# Nanobody mutations against yeast RAM2

The target was RAM2, the protein farnesyltransferase/geranylgeranyltransferase type-1 subunit alpha of Saccharomyces cerevisiae.

Target sequence: MEEYDYSDVKPLPIETDLQDELCRIMYTEDYKRLMGLARALISLNELSPRALQLTAEIIDVAPAFYTIWNYRFNIVRHMMSESEDTVLYLNKELDWLDEVTLNNPKNYQIWSYRQSLLKLHPSPSFKRELPILKLMIDDDSKNYHVWSYRKWCCLFFSDFQHELAYASDLIETDIYNNSAWTHRMFYWVNAKDVISKVELADELQFIMDKIQLVPQNISPWTYLRGFQELFHDRLQWDSKVVDFATTFIGDVLSLPIGSPEDLPEIESSYALEFLAYHWGADPCTRDNAVKAYSLLAIKYDPIRKNLWHHKINNLN

Starting nanobody, numbered sequentially along the chain: QVQLVESGGGMVQPGGSLRLSCAASGFIFSLYAMSWVRRAPGKGPEWVSTISGSGGSTSYADSVKGRFTISRDNAKNTLYLQMNSLKPEDTALYYCARDLTTYYDSSGSEFDYWGQGTQVTVSS

Modelled complex:
């Protein structure tokens, strides 16, 4: 770890402009010195090893400060162009960024900077990204920023080779993980130009198997609806998914709509919601949709009763 | 700067044992799988063994299974290879490598950094 000499640099003071009060909440002497040096080096356009180190120190204490990230990128771009081994230089920067990522897992500036590094990289590797992605998802399997970055990598590299199996493994670990379900849909939307009938049938069976395990899990029902809307011949799936969903509500649609005390328990209110949506799309089944939404409002999801009444009103 | 420094090589008679060490620095050691790779005289590199970042998963080439044990100490940033029942065909330069292979990646091993190696010679 090298300490650099800044004795030739006159720190520039922060201006007395008070409009940026959020940035002025609490300043230590060390913070004031670092920022003063940074302002001076930026004004000089100094792209040097000591400037690089200064940006690292500032990021350690102020990781959301966009100007310092931009300055660091300019330094890295300049210094890599002078390097004998550009790939090694950028891989070293990515290794440093892994450390910053561990200390700041929710900071989206880090992931934006990482994208910029990969775009600059003469030989980027998705495989090289996988260790930090795995660690961050293992730490928090619902981290929106990490999932967004993984999706960006899939598109950037045009590489979806492992993504279906990865999403499947996460769903096996936690069937409620909506991020894993969303990533599975991302795979089907982006990985293939043509999806075979066998693949669609296998995917439907996967969805139904997971619903059967935990019928009151919203994630696979939302996924089923989205998948059906995007990828199938409705006639070939419609009766199968309707028959399947009906098994979770028993005979409730054949009963008169009375007080909630007279209605039986059902295995899944999400099955009832799925059926209502399905039947609402066709005038021939609209009465079934009205009844299903009414049952949701009365007993099976009364917390959202205003939503169900609104849905009923829109059917007419 | 990433550095991988191997040690513990030497000469040993057939049936003997050696323990190799690899000191790692310049990166988050526990984040990465690590591998031992060897190169016998006149031959190309041969994968020997891999250990996951946590140390929870290990794998071995068939030629060394049951004789070699890979381990790691993440507090000391050190990778180990315990080699027992050594044979003359184990004679090679042994490298420590940072391995990008993941559990779900069947495309084979990819190493982005490795050391200078430590010589193991098994002869009578």
């Amino acid at each position: 770890m090298e300490e650099y000499d800044y004795s030739d640099v006159k720190p520039l003071p922060i201006e007395t402009d008070l409009q940026d009060e959020l940035c002025r909440i609490m300043y230590t002497e060390d913070y004031k010195r670092l920022m003063g040096l940074a302002r001076a080096l930026i004004s000089l356009n100094e792209l040097s090893p000591r400037a690089l180190q200064l940006t690292a120190e500032i990021i350690d204490v102020a990781p959301a400060f966009y100007t310092i990230w931009n300055y660091r990128f300019n330094i890295v771009r300049h210094m890599m162009s002078e390097s004998e081994d550009t790939v090694l230089y950028l891989n070293k920067e990515l290794d440093w960024l892994d450390e910053v990522t561990l200390n700041n897992p929710k900071n989206y500036q880090i992931w934006s900077y990482r994208q910029s590094l990969l775009k600059l990289h003469p030989s980027p590797s998705f495989k090289r990204e996988l260790p930090i992605l795995k660690l961050m998802i293992d730490d928090d399997s619902k981290n929106y920023h990490v999932w967004s970055y993984r999706k960006w990598c899939c598109l950037f590299f045009s590489d979806f080779q492992h993504e279906l199996a990865y999403a499947s493994d996460l769903i096996e670990t936690d069937i409620y993980n909506n991020s894993a379900w969303t990533h599975r849909m991302f795979y089907w939307v982006n990985a293939k130009d043509v999806i075979s009938k066998v693949e669609l049938a296998d995917e439907l069976q996967f969805i139904m198997d997971k619903i059967q395990l935990v019928p009151q899990n919203i994630s696979p029902w939302t996924y089923l609806r989205g998948f059906q809307e995007l990828f199938h011949d409705r006639l070939q799936w419609d009766s199968k998914v309707v028959d399947f969903a009906t098994t979770f509500i028993g005979d409730v649609l054949s009963l008169p709509i009375g007080s909630p005390e007279d209605l039986p328990e059902i295995e899944s209110s999400y099955a009832l919601e799925f059926l209502a949506y399905h039947w609402g799309a066709d005038p021939c089944t609209r009465d079934n949709a009205v009844k299903a939404y009414s049952l949701l409002a009365i007993k099976y999801d009364p917390i959202r009763k205003n939503l169900w009444h609104h849905k009923i009103n829109n059917l007419n | 700067q990433v550095q991988l420094v191997e040690s513990g090589g030497g000469m040993v008679q057939p049936g003997g044992s050696l323990r190799l060490s690899c000191a790692a620095s310049g990166f988050i050691f526990s984040l990465y799988a690590m591998s031992w790779v060897r190169r016998a005289p006149g031959k190309g590199p041969e994968w020997v063994s891999t250990i996951s970042g946590s140390g929870g998963s290990t794998s071995y080439a068939d030629s060394v299974k049951g004789r070699f044990t890979i381990s790691r100490d993440n507090a000391k940033n050190t990778l180990y290879l315990q080699m027992n029942s050594l044979k003359p065909e184990d004679t090679a330069l042994y490298y420590c490598a940072r391995d990008l292979t993941t559990y779900y990646d069947s495309s084979g091993s990819e190493f982005d950094y490795w050391g200078q190696g430590t010589q193991v010679t098994v002869s009578s």

All structures and outcomes here were computed, and none was measured.

## CDR1, CDR2 and the middle of CDR3

The first candidate, L31I with G53R, was predicted to bind as poorly as the starting nanobody. Neither design had a reliable placement on the target, so no contacts could be assigned to these CDR1 and CDR2 positions. The candidate nevertheless became the incumbent, the design on which further mutations were made.

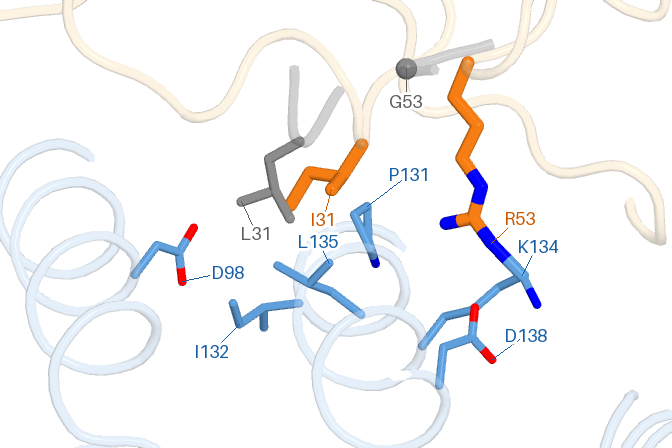
L31I and G53R near target P131, I132, K134 and L135, with old side chains gray, new ones orange and target residues blue. In every panel, a dashed line is a polar contact in that particular model; the text counts only contacts that most of the models share.

Y32E with Y104L versus the incumbent: equally poor, by prediction. Replacing tyrosines in CDR1 and CDR3 with an acid and an aliphatic side chain left the placement uncertain, and neither mutation was kept.

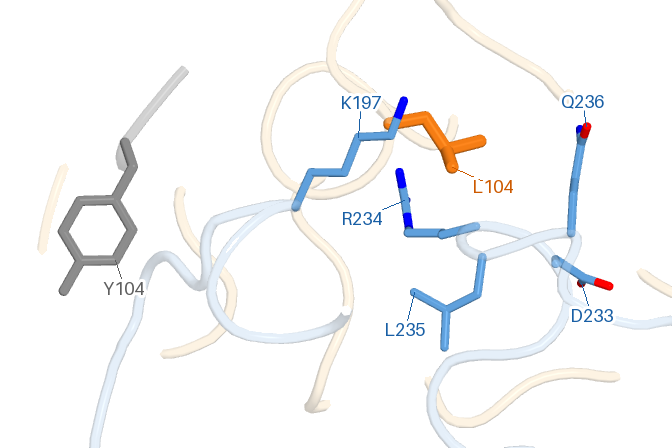
Y104L, with the old binder laid onto the new pose, near target K197, D233, R234, L235 and Q236.

The computed outcome for R53G with S54W was a slight gain over the incumbent. CDR2 lost a positive charge and acquired a large ring, but still no dependable pose offered contacts to explain the result. Both mutations were carried forward.

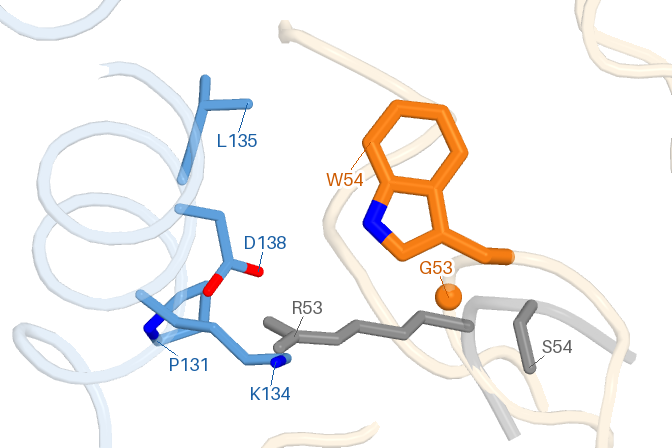
R53G and S54W near target P131, K134, L135 and D138.

G53Y and W54S were tried together; modelled binding rose slightly. A credible pose emerged, with binder Y53 against target K134 and the restored S54 making no consistent contact. A ring can lie along the hydrocarbon part of lysine, which may have helped, though removing the tryptophan could also have mattered. This candidate became the incumbent.

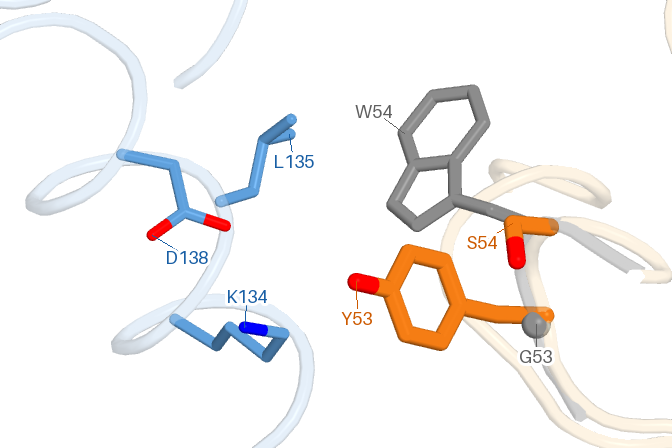
G53Y and W54S near target K134, L135 and D138.

I28Y with S107I was flagged for a possible affinity loss. In the incumbent, I28 of CDR1 rested against target D98, E99 and L102, while S107 of CDR3 hydrogen-bonded to target K127. The candidate could no longer be placed reliably and was dropped. Isoleucine lacks serine's hydroxyl, and tyrosine may have been too large at 28, but the two effects were not separated.

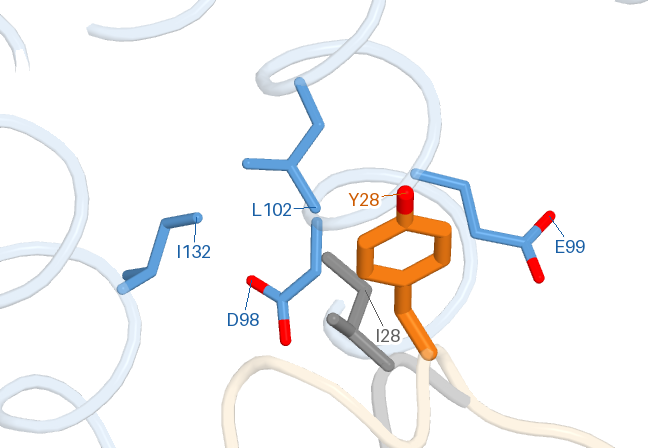
I28Y near target D98, E99, L102 and I132.

## CDR2 together with neighboring loops

The Y53G and F111M candidate was a slightly worse predicted binder than the incumbent. It gave up the ring that met target K134, and its pose became uncertain. Binder F111 had made no lasting target contact, although it might have supported the shape of CDR3. Neither mutation was kept.

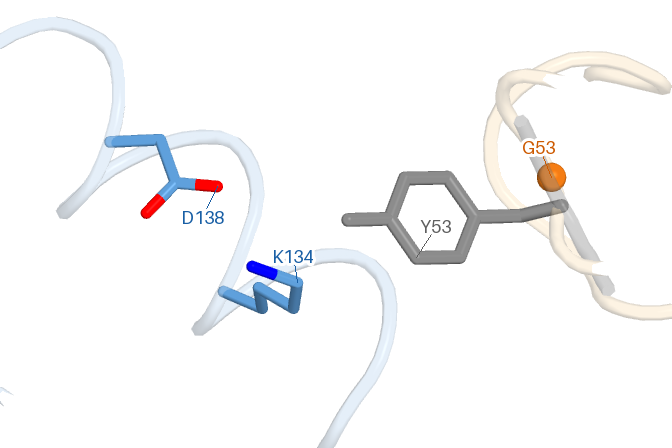
Y53G near target K134 and D138.

Y53G with S54E versus the incumbent: slightly stronger, as modelled. The contact from binder position 53 to target K134 disappeared, and neither G53 nor E54 engaged the target consistently, so the contacts did not explain the gain. A ring at 53 was evidently dispensable here. The new incumbent differed from the start only by L31I and S54E.

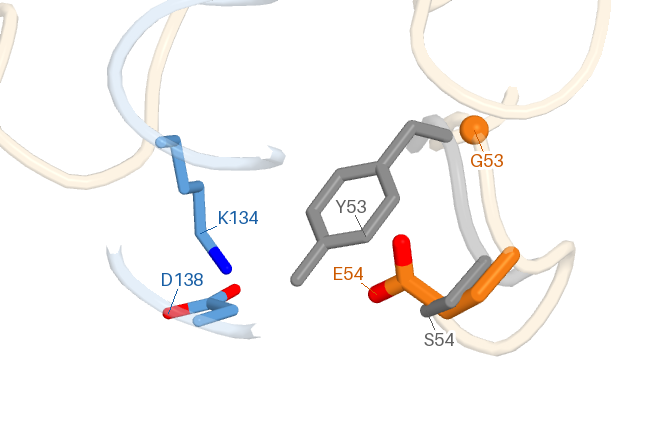
Y53G and S54E near target K134 and D138.

For E54S with T101E, the predicted binding outcome was a loss. Neither binder position had been in steady contact, yet the candidate lost its defined pose and was discarded. A new charge at 101 might have disturbed CDR3, but the reversal at 54 could have contributed.

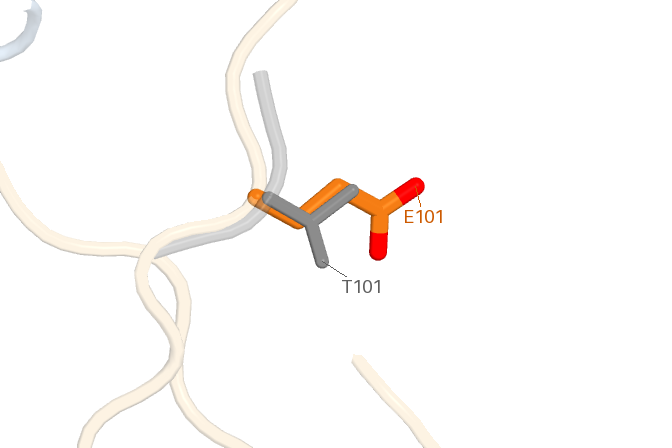
T101E, with no target residue close enough to be drawn.

G53W was tried with E54S; binding dropped, per the model. Binder W53 leaned on target K134, as tyrosine had earlier, while position 54 stayed uninvolved. Regaining that contact was not enough to improve the design, and the incumbent stood.

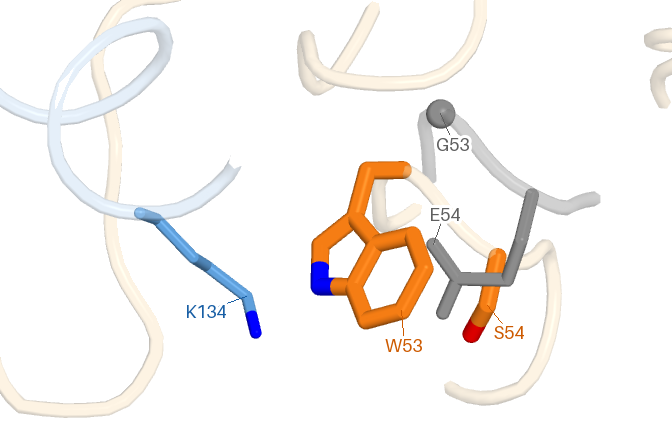
G53W and E54S near target K134.

## Aromatic positions in CDR1 and CDR3

E54S with Y104W drew a flag for a predicted affinity loss. Binder Y104 had packed against target H162, Y166 and D169, with a backbone hydrogen bond to H162 and another hydrogen bond to D169. W104 still touched H162 and Y166 but made neither bond. Tyrosine's hydroxyl suits an aspartate partner, so its removal was a plausible cause, although E54S was not excluded. The candidate was dropped.

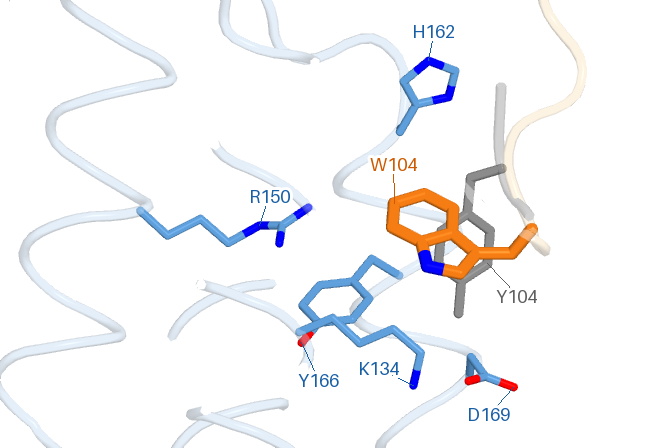
Y104W near target H162, Y166 and D169.

The F27Y and E54S candidate was expected to bind slightly worse than the incumbent. Binder F27 had grazed target D95 and E99, whereas Y27 brushed only E99, and position 54 still had no regular partner. Elsewhere, binder Y104 lost its hydrogen bond to target D169, which may have accounted for the decline. The incumbent kept F27 and E54.

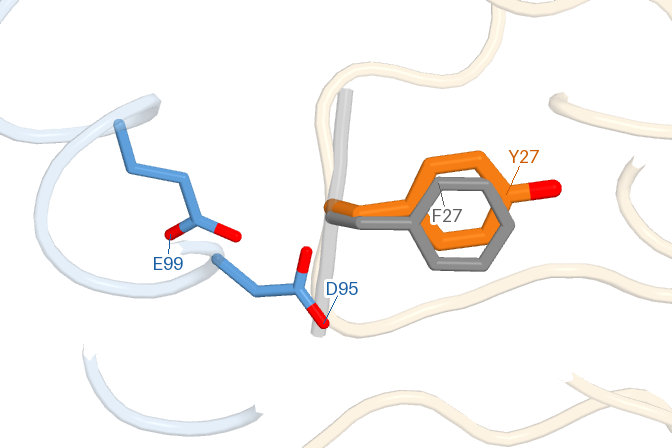
F27Y near target D95 and E99.

I28L, Y32W and T102N together versus the incumbent: far stronger, by prediction. Binder L28 retained the contact with target L102 but not those with D98 and E99. Binder Y32 had hydrogen-bonded to target D98 and rested on P131; W32 gave up that bond and lay against both R128 and P131. Binder N102 met target L130, as threonine had.

Tryptophan's broad ring suits the flat faces of arginine and proline, making it an attractive explanation, but no candidate isolated it. All three mutations passed into the new incumbent.

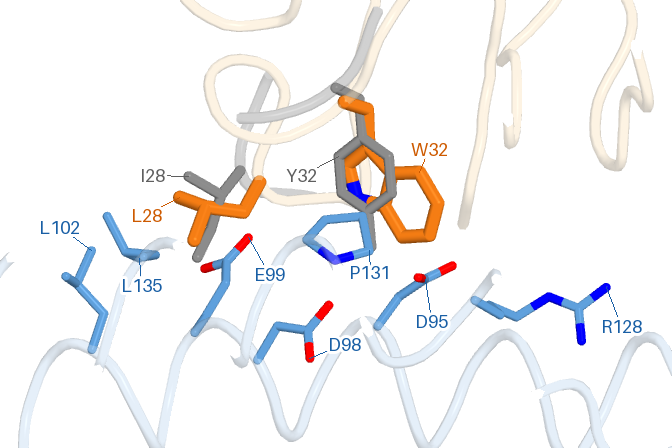
I28L and Y32W near target D98, E99, L102, R128 and P131.

The computed outcome for Y104S alone was a loss against the incumbent. Binder Y104 had nestled against target H162, A165, Y166 and D169, hydrogen-bonding to H162 and D169. Serine held none of these contacts, and the neighboring salt bridge from binder D105 to target K127 also vanished. A hydroxyl alone seemed insufficient: the ring probably supplied both reach and packing, and helped position the loop. Y104 was retained.

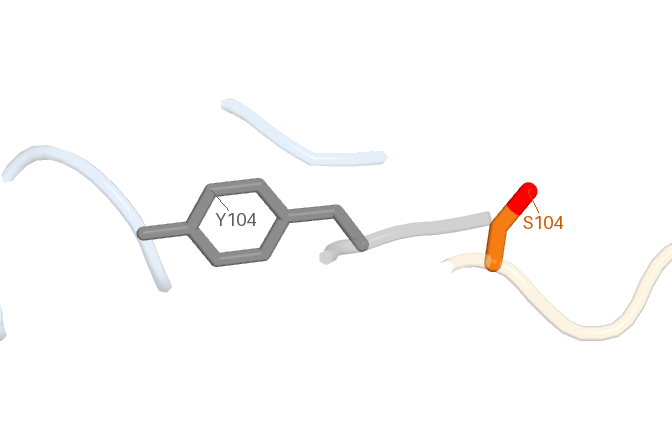
Y104S, with the old binder laid onto the new pose and no target residue close enough to be drawn.

## Serines in the binding loops

S106A was tried alone; predicted binding held about steady. Neither serine nor alanine at this CDR3 position engaged the target consistently, suggesting that the hydroxyl mattered little. Binder Q1 gained a contact with target K92, and binder Y113 a hydrogen bond to target R128, without evident benefit. The incumbent stayed.

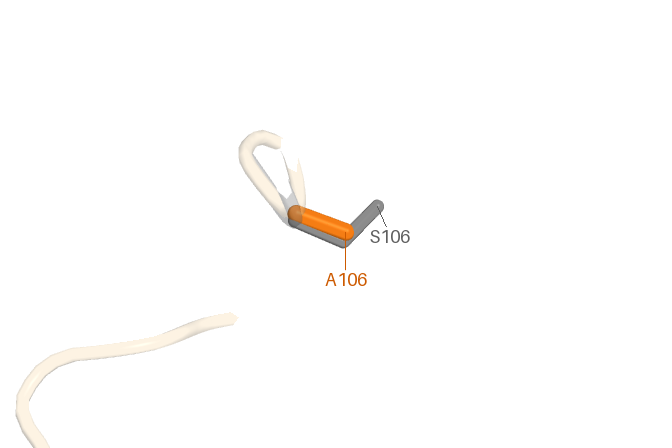
S106A, with no target residue near enough to be shown.

S30K, S52R and S106A together were flagged for a slight loss of modelled affinity. Binder K30 only skimmed target L102, while R52 and A106, like the three original serines, found no stable partner. Elsewhere, binder E54 and N102 gained contacts with target K134 and H162, respectively. Binder Y104 exchanged its backbone hydrogen bond to target H162 for a bond to the backbone of target A165, and binder Y113 stopped packing against target D95. Since S106A alone had been neutral, the long, positive side chains were the likelier cause. The candidate was not kept.

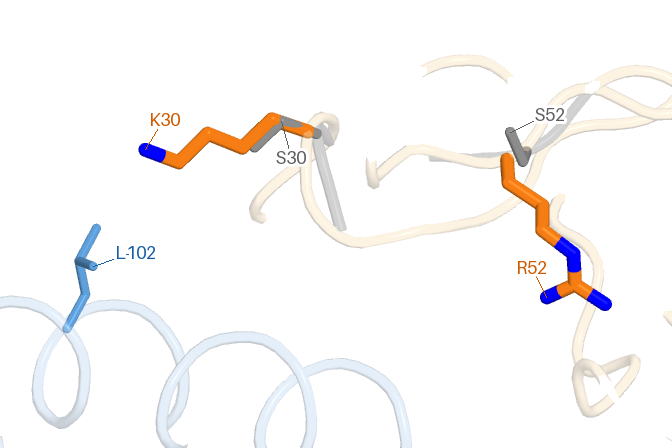
S30K and S52R, shown with target L102.

## The whole interface

The best design carried I28L, L31I, Y32W, S54E and T102N. It was predicted to bind far better than the start, with moderate confidence in its interface.

Final sequence: QVQLVESGGGMVQPGGSLRLSCAASGFLFSIWAMSWVRRAPGKGPEWVSTISGEGGSTSYADSVKGRFTISRDNAKNTLYLQMNSLKPEDTALYYCARDLTNYYDSSGSEFDYWGQGTQVTVSS

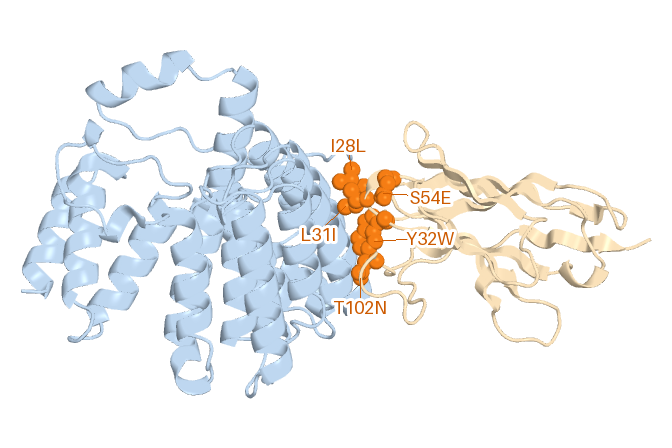
The final complex, with the target pale blue, the binder pale orange and side chains that differ from the start as orange spheres.

The predictions favored a binder that covered a mostly helical surface of RAM2 with CDR1 and CDR3. In CDR1 this meant hydrophobic side chains: L28 against target L102, I31 against target P131, I132 and L135, and the large ring of W32 against target R128 and P131. Binder F27 rested on target D95.

In CDR3, the best-supported preference was tyrosine at 104, which combined packing on target H162, A165 and Y166 with a hydrogen bond to target D169. Complementary charges accompanied it, though none was tested by mutation: binder D105 and E110 paired with target K127, binder D112 with target R128, and binder R98 with target D95, despite lying near the like charge of R128. Binder L100 and N102 packed against target R128 and L130, respectively, and binder Y113 touched target L88 and hydrogen-bonded to target D95.

The predictions argued against serine at binder position 104. Less certainly, because they came with other mutations, they disfavored tryptophan at 104 or 53, tyrosine at 27 or 28, isoleucine at 107, glutamate at 101, methionine at 111 and positive charges at 30 and 52. In CDR2 they favored keeping G53 and E54: every candidate that reverted E54 to serine fared worse, although that change was never made alone and the contacts did not explain the preference.